# Editing a nanobody against an ABM domain protein

The surface this nanobody covers has two parts: a helical stretch that mixes charged side chains with alanine and leucine, and an adjoining strand whose backbone is open to hydrogen bonding. It belongs to an ABM domain-containing protein from Alteromonadales. All structures and binding effects here are computed, not measured.

Target sequence: MIEFSVLLYAKEGRSEALAEALLPLVKESQKEDGAIMYDLHASETELFIITEKWLNQEALDKHEATPHFLSFQAAAEKLVDKVVRLPKVVL

Starting nanobody: EVQLVESGGGVVQPGGSLRLSCAASGFTFSNFPMYWYRQAAGIERELIASILVSGLAGYVDSVKGRFTISRDNSENTMYLQMNSLRAEDTGLYYCARFRELEDPNVKIFGDAGYYWGQGTLVTVSS

Numbering runs sequentially along each chain, rather than by an antibody scheme. The binder's CDR2 loop and framework meet the helical stretch, while CDR3 follows the strand. Each candidate is built on the running best, initially the starting nanobody, and compared with it.

## G58→L

Binder G58, in CDR2, just brushes target A65 and L70. Swap in leucine and the nanobody ends up a far weaker binder in the prediction. No reliable pose emerges, but a plausible explanation is that glycine sits where a large side chain cannot fit.

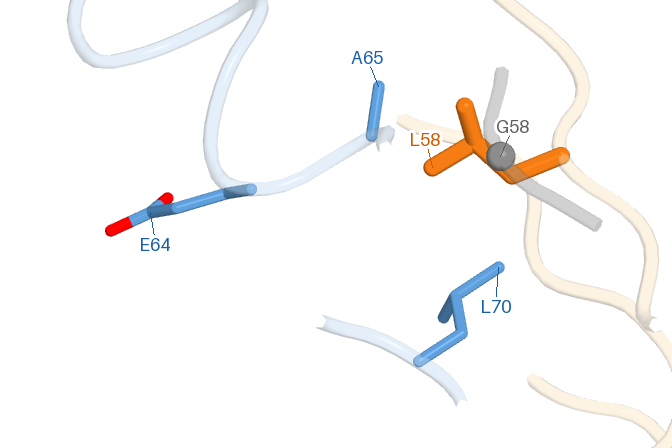
G58→L beside target E64, A65 and L70, with the old residue in gray, the new one in orange and the target's residues in blue. These views use one predicted model apiece and draw its polar contacts as dashes; some don't hold up in repeat predictions, and the text doesn't count them.

## L56→F and G58→M

Both edits fall in CDR2, where L56 rests against target D61, K62 and A65, and G58 grazes A65 and L70. Our model estimates that the pair sharply diminishes binding, and it cannot place the binder with confidence. Crowding at position 58 could be enough, so the effect of F56 is unknown.

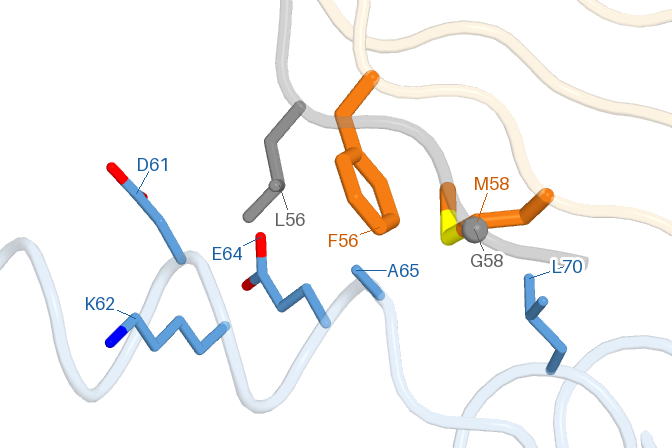
L56→F and G58→M with target D61, K62, E64, A65 and L70.

## L52→Y and F98→Y

L52 in CDR2 leans on target D61, while F98 in CDR3 only skims target Q73. The binder with both tyrosines is predicted to fall far short of the running best and has no dependable pose. Extra bulk at 52 or the added hydroxyl at 98 could be responsible.

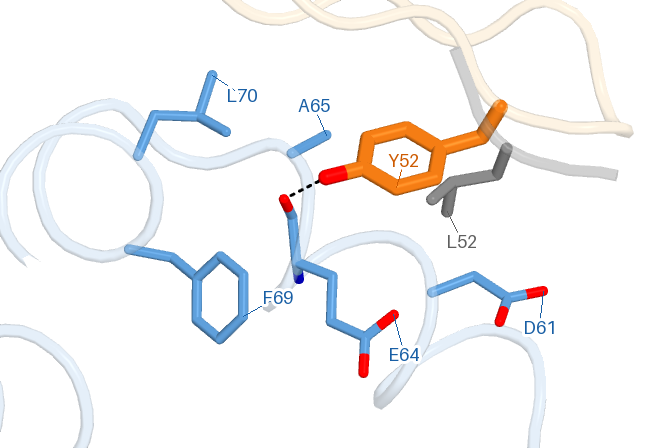
L52→Y among target D61, E64, A65, F69 and L70.

## G58→Y

This candidate puts an aromatic ring on binder position 58, where glycine lightly meets target A65 and L70. The computed binding outlook is strongly negative, with no trustworthy pose. Leucine, methionine and tyrosine here all accompany large losses, which suggests too little room beside the helices.

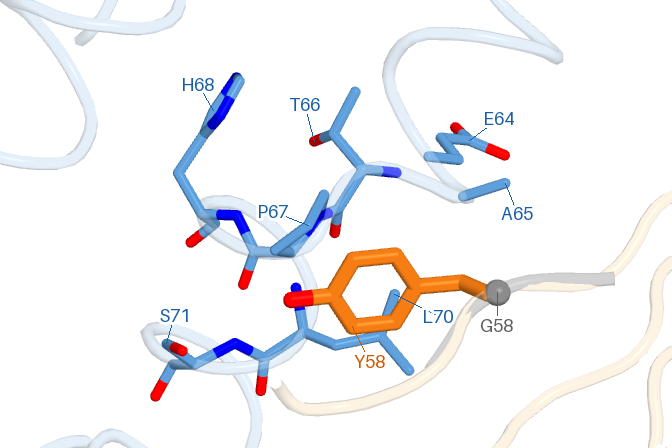
G58→Y laid onto the earlier design's pose, near target E64, A65, P67 and L70.

## F98→T and N105→K

In CDR3, F98 grazes target Q73, and N105 lies against target R85, the two sharing a backbone hydrogen bond. Swap in threonine and lysine, and predicted binding ends up far weaker. The pose is too uncertain to read. Lysine may be repelled by the positive R85, though losing the ring at 98 could also matter.

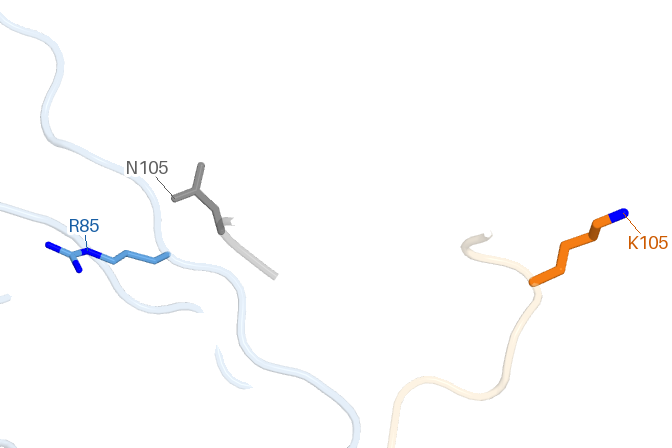
N105→K laid onto the earlier design's pose, beside target R85.

## F109→E

F109 in CDR3 nestles among target A76, E77, V80 and V83, and its backbone bonds to that of D81. Our model estimates that glutamate greatly diminishes binding, leaving no convincing pose. The likely problem is burying a negative charge in a mostly nonpolar patch flanked by the acidic E77 and D81.

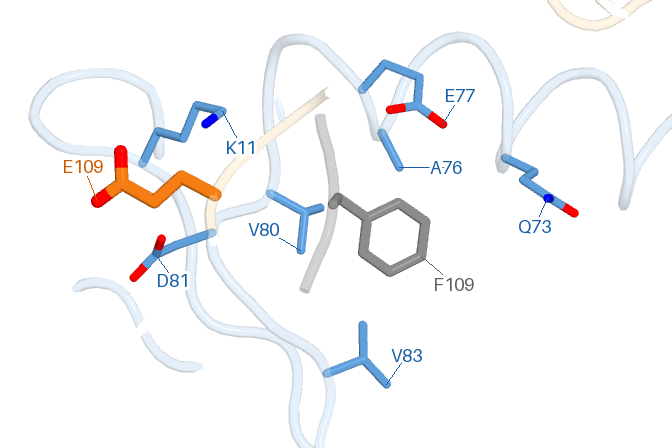
F109→E laid onto the earlier design's pose, among target A76, E77, V80, D81 and V83.

## K107→W

K107 in CDR3 holds target V83 through a hydrogen bond between backbones. The binder with tryptophan here roughly matches the running best in predicted binding, and the edit is not kept. W107 preserves the bond and adds packing against target V83 and R85. The backbone may be what counts at this position.

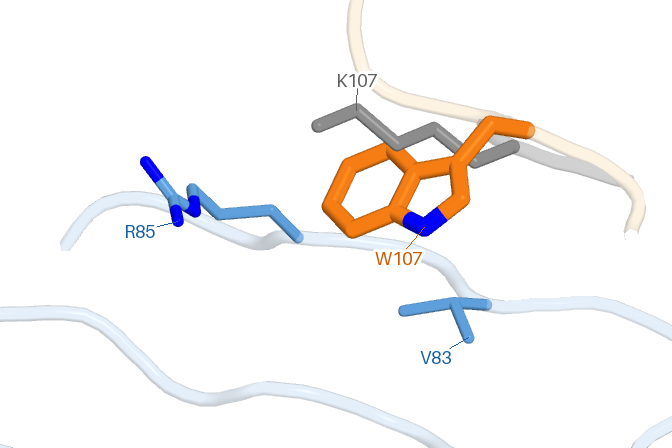
K107→W with target V83 and R85.

## K107→Q and F109→M

Binder K107 and F109 form backbone bonds with target V83 and D81 respectively, and F109 also contacts A76, E77, V80 and V83. The predicted binding outlook for glutamine and methionine is positive, and this candidate becomes the running best.

Both backbone bonds survive, and M109 sits against target A76, V80, D81 and V83. Flexible, nonpolar methionine may follow this surface better than a rigid ring, but the gain cannot be assigned to either edit alone.

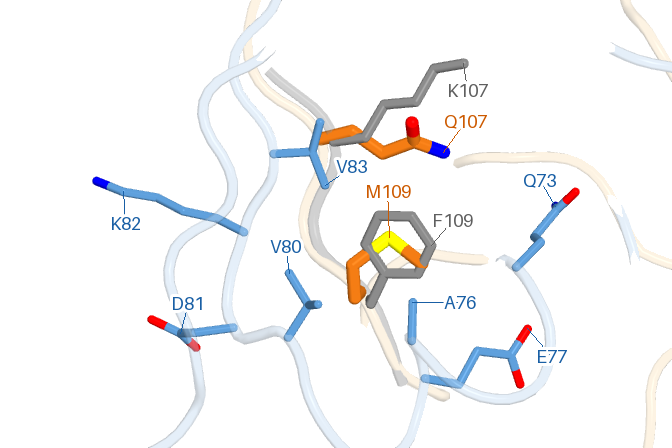
F109→M and K107→Q with target A76, E77, V80, D81 and V83.

## I108→Y and M109→L

In CDR3, I108 lightly touches target D81 and K82, while M109 fills the patch formed by A76, V80, D81 and V83. Swap in tyrosine and leucine, and the result is a weaker predicted binder.

Y108 now presses on target K82, and binder L47 gains contact with target A74. L109 keeps its backbone bond to D81 but stops packing against it. Either edit could carry the cost.

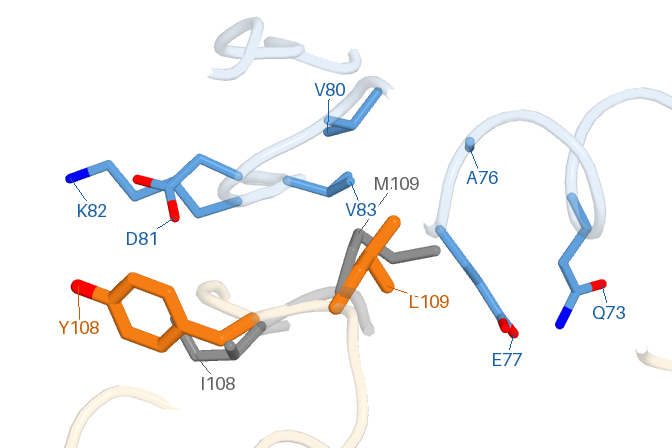
M109→L and I108→Y with target A76, V80, D81, K82 and V83.

## L56→Q and I108→K

L56 in CDR2 covers target D61, K62 and A65, and I108 in CDR3 brushes D81 and K82. Our model estimates that these polar replacements diminish binding. K108 forms a salt bridge with target D81, while Q56 loses the packing against D61. The bridge may not repay the water its charges must shed, or the lost packing may dominate.

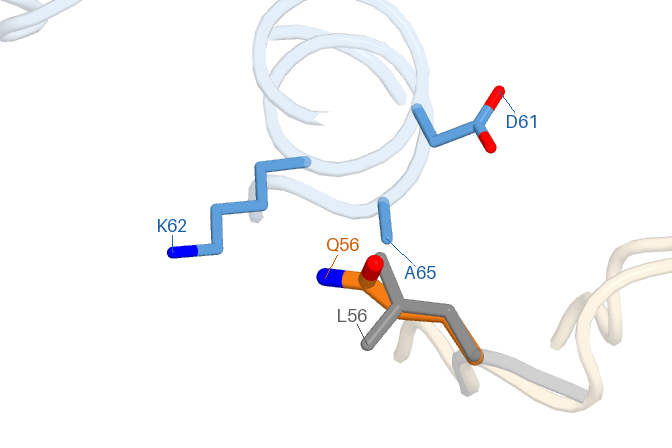
L56→Q with target D61, K62 and A65.

## Y114→P

Y114 in CDR3 both lies against target E77 and hydrogen-bonds to it. The binder with proline here is expected to underperform the running best by a wide margin, and its placement is uncertain. Proline removes the aromatic ring and hydroxyl and restricts the backbone, so it may disturb the loop as well as the contact.

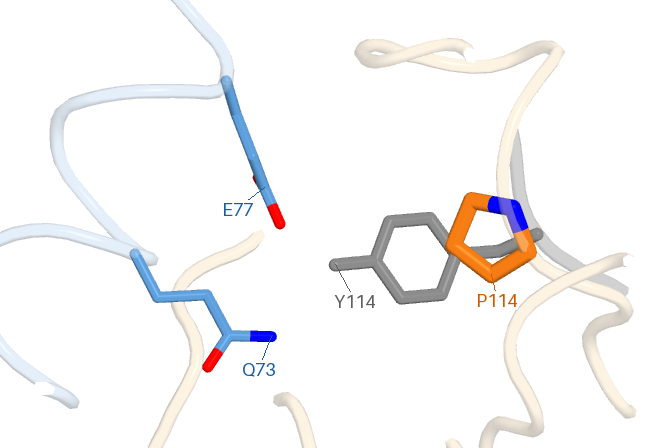
Y114→P near target Q73 and E77.

## Y35→S

Y35 in CDR1 makes only glancing contact with target Q73. With serine, the computed binding outlook is about neutral, and the running best stays. S35 has no lasting contact with the target, suggesting that the ring contributes little.

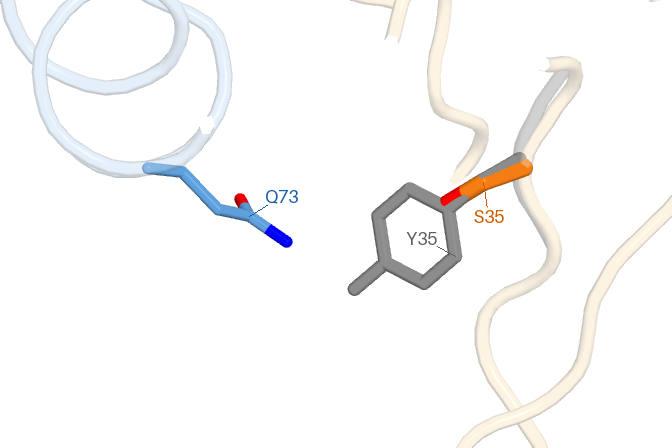
Y35→S near target Q73.

## I108→F

Binder I108 sits at the fringe of target D81 and K82. Swap in phenylalanine alone and modelled binding ends up weaker, even though F108 settles against K82. The contacts do not explain the loss. One possibility, consistent with the tyrosine and lysine candidates, is that beta-branched isoleucine helps hold CDR3 extended along the target strand.

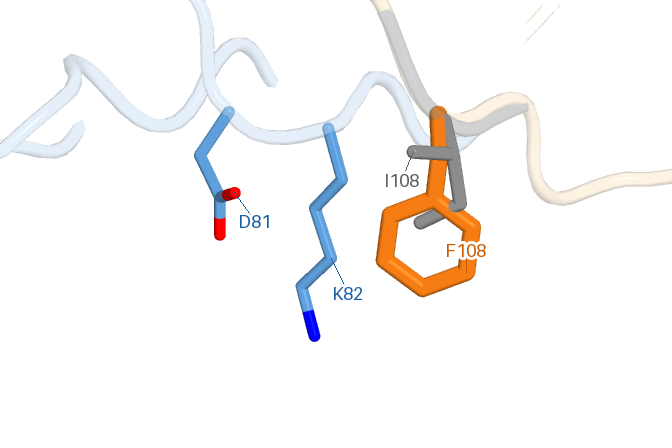
I108→F with target D81 and K82.

## Y59→M

Y59 in CDR2 skims target A65, P67 and L70. Our model estimates that methionine leaves binding essentially unchanged, and the edit is not carried forward. M59 grazes only L70, while binder L47 picks up target A74. Position 59 appears peripheral.

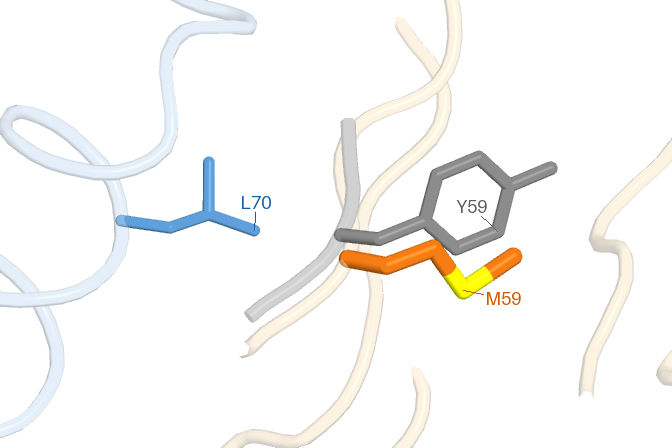
Y59→M beside target L70.

## L52→G

This edit removes the CDR2 side chain that rests on target D61. The binder with glycine is predicted to underperform the running best. G52 makes no consistent target contact, so leucine probably supplies useful packing, even against a charged residue.

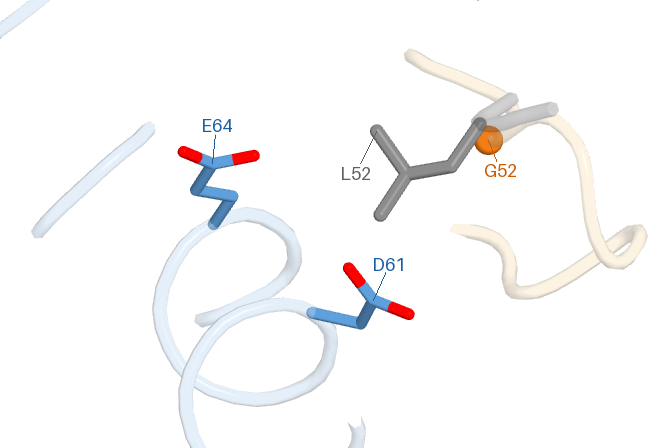
L52→G near target D61 and E64.

## F98→R

F98 in CDR3 has just a marginal contact with target Q73. The modelled binding outlook with arginine is positive, and F98→R joins K107→Q and F109→M in the running best.

R98 lightly touches target Q73 and E77, with no salt bridge. Longer-range attraction to the negative E77 may help, something neither tyrosine nor threonine could offer in the earlier paired edits.

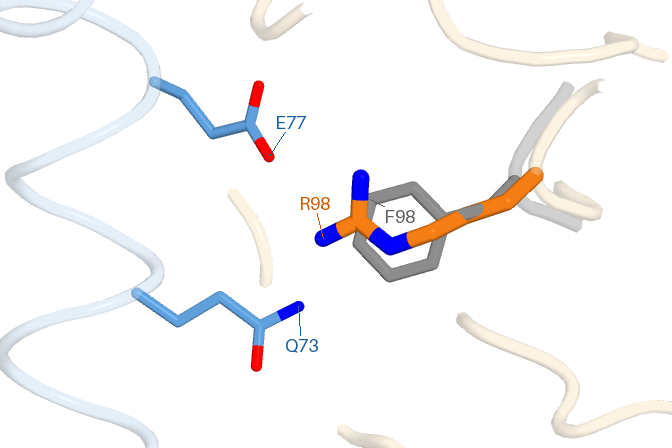
F98→R with target Q73 and E77.

## M109→L

In the running best, binder M109 contacts target A76, E77, V80, D81 and V83. Swap in leucine by itself and the nanobody is expected to bind more weakly.

The backbone bond to D81 remains, but packing against E77 and D81 disappears, as does the hydrogen bond from binder Y114 to E77. Shorter, branched leucine seems unable to span the patch as methionine does.

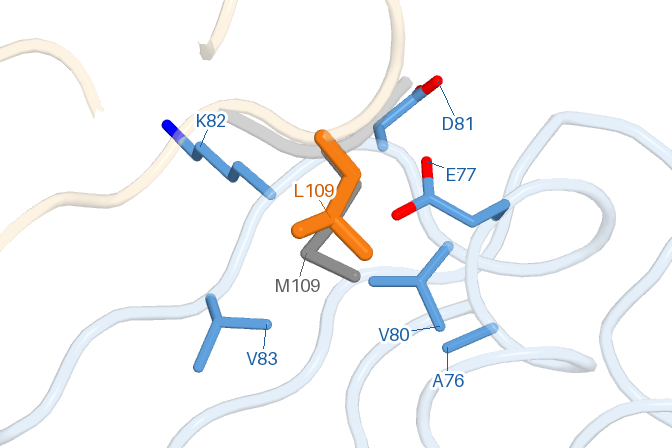
M109→L with target A76, E77, V80, D81 and V83.

## A57→G

A57 in CDR2 only just reaches target A65. Our model estimates that trimming it to glycine boosts binding, making this the running best.

G57 still grazes A65, and binder N105 loses its packing against target R85, so the contacts do not account for the gain. Glycine's backbone freedom might let CDR2 settle more comfortably.

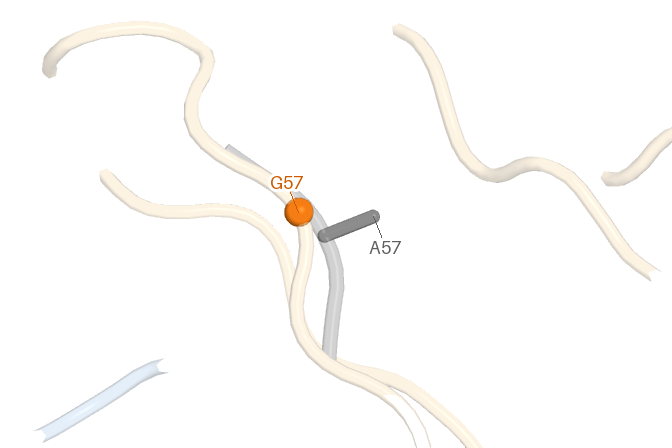
A57→G, with no target residue close enough to be drawn.

## Q107→W

Q107 in CDR3 pairs its backbone with that of target V83. The binder with tryptophan is predicted to roughly match the running best, so glutamine stays. W107 retains the bond and lies across target V83 and R85, while binder I108 gains packing against target K82. As with K107→W, more contact brings no clear benefit.

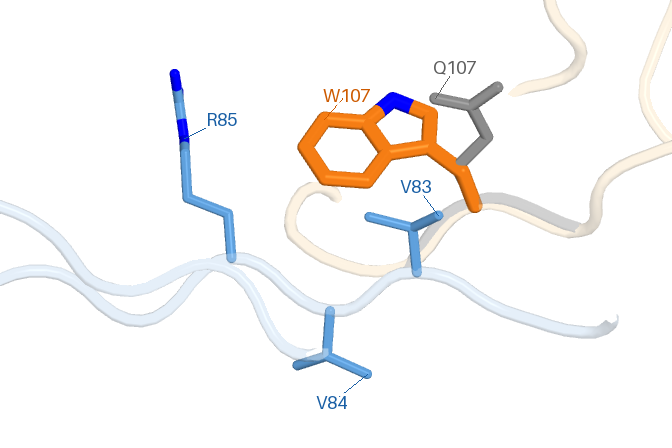
Q107→W with target V83, V84 and R85.

## A57→G, F98→R, K107→Q and F109→M together

The overall best design carries these four edits. Its predicted binding is far better than that of the starting nanobody, and its interface is modelled with confidence.

Final sequence: EVQLVESGGGVVQPGGSLRLSCAASGFTFSNFPMYWYRQAAGIERELIASILVSGLGGYVDSVKGRFTISRDNSENTMYLQMNSLRAEDTGLYYCARRRELEDPNVQIMGDAGYYWGQGTLVTVSS

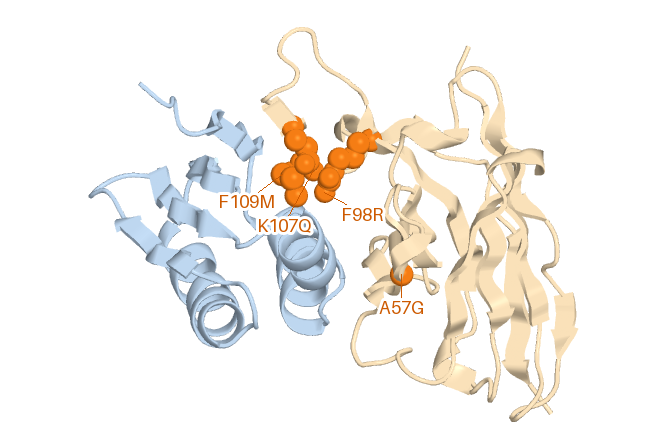
The whole final complex, with the target in pale blue, the binder in pale orange and the side chains that differ from the start as orange spheres.

## What this target wants from a binder

Along the strand, the predictions favor a CDR3 that pairs backbone to backbone: binder N105, Q107 and M109 bond to target R85, V83 and D81, while binder V106 rests on target V84. Position 107 tolerates quite different side chains, whereas 108 does best with isoleucine among those tried. Position 109 appears to want a long, nonpolar side chain, with methionine preferred to leucine.

Target E77 is a polar hub, taking hydrogen bonds from binder Y37, Y114 and the backbone of G110. The predictions favor keeping tyrosine at 114 and placing arginine nearby at 98.

Over the helices, they favor leucines at binder 52 and 56, which together cover target D61, E64, K62 and A65, and glycines at binder 57 and 58. The framework completes the interface, with its L47 against target L70, Q73 and A74, its V60 against target L70, and its K64 against target P67.

The predictions argue against bulk at binder position 58, glutamate at 109, proline at 114, an aromatic ring at 108 and removing the side chain at 52. They favor preserving the fit of both loops over adding contacts for their own sake.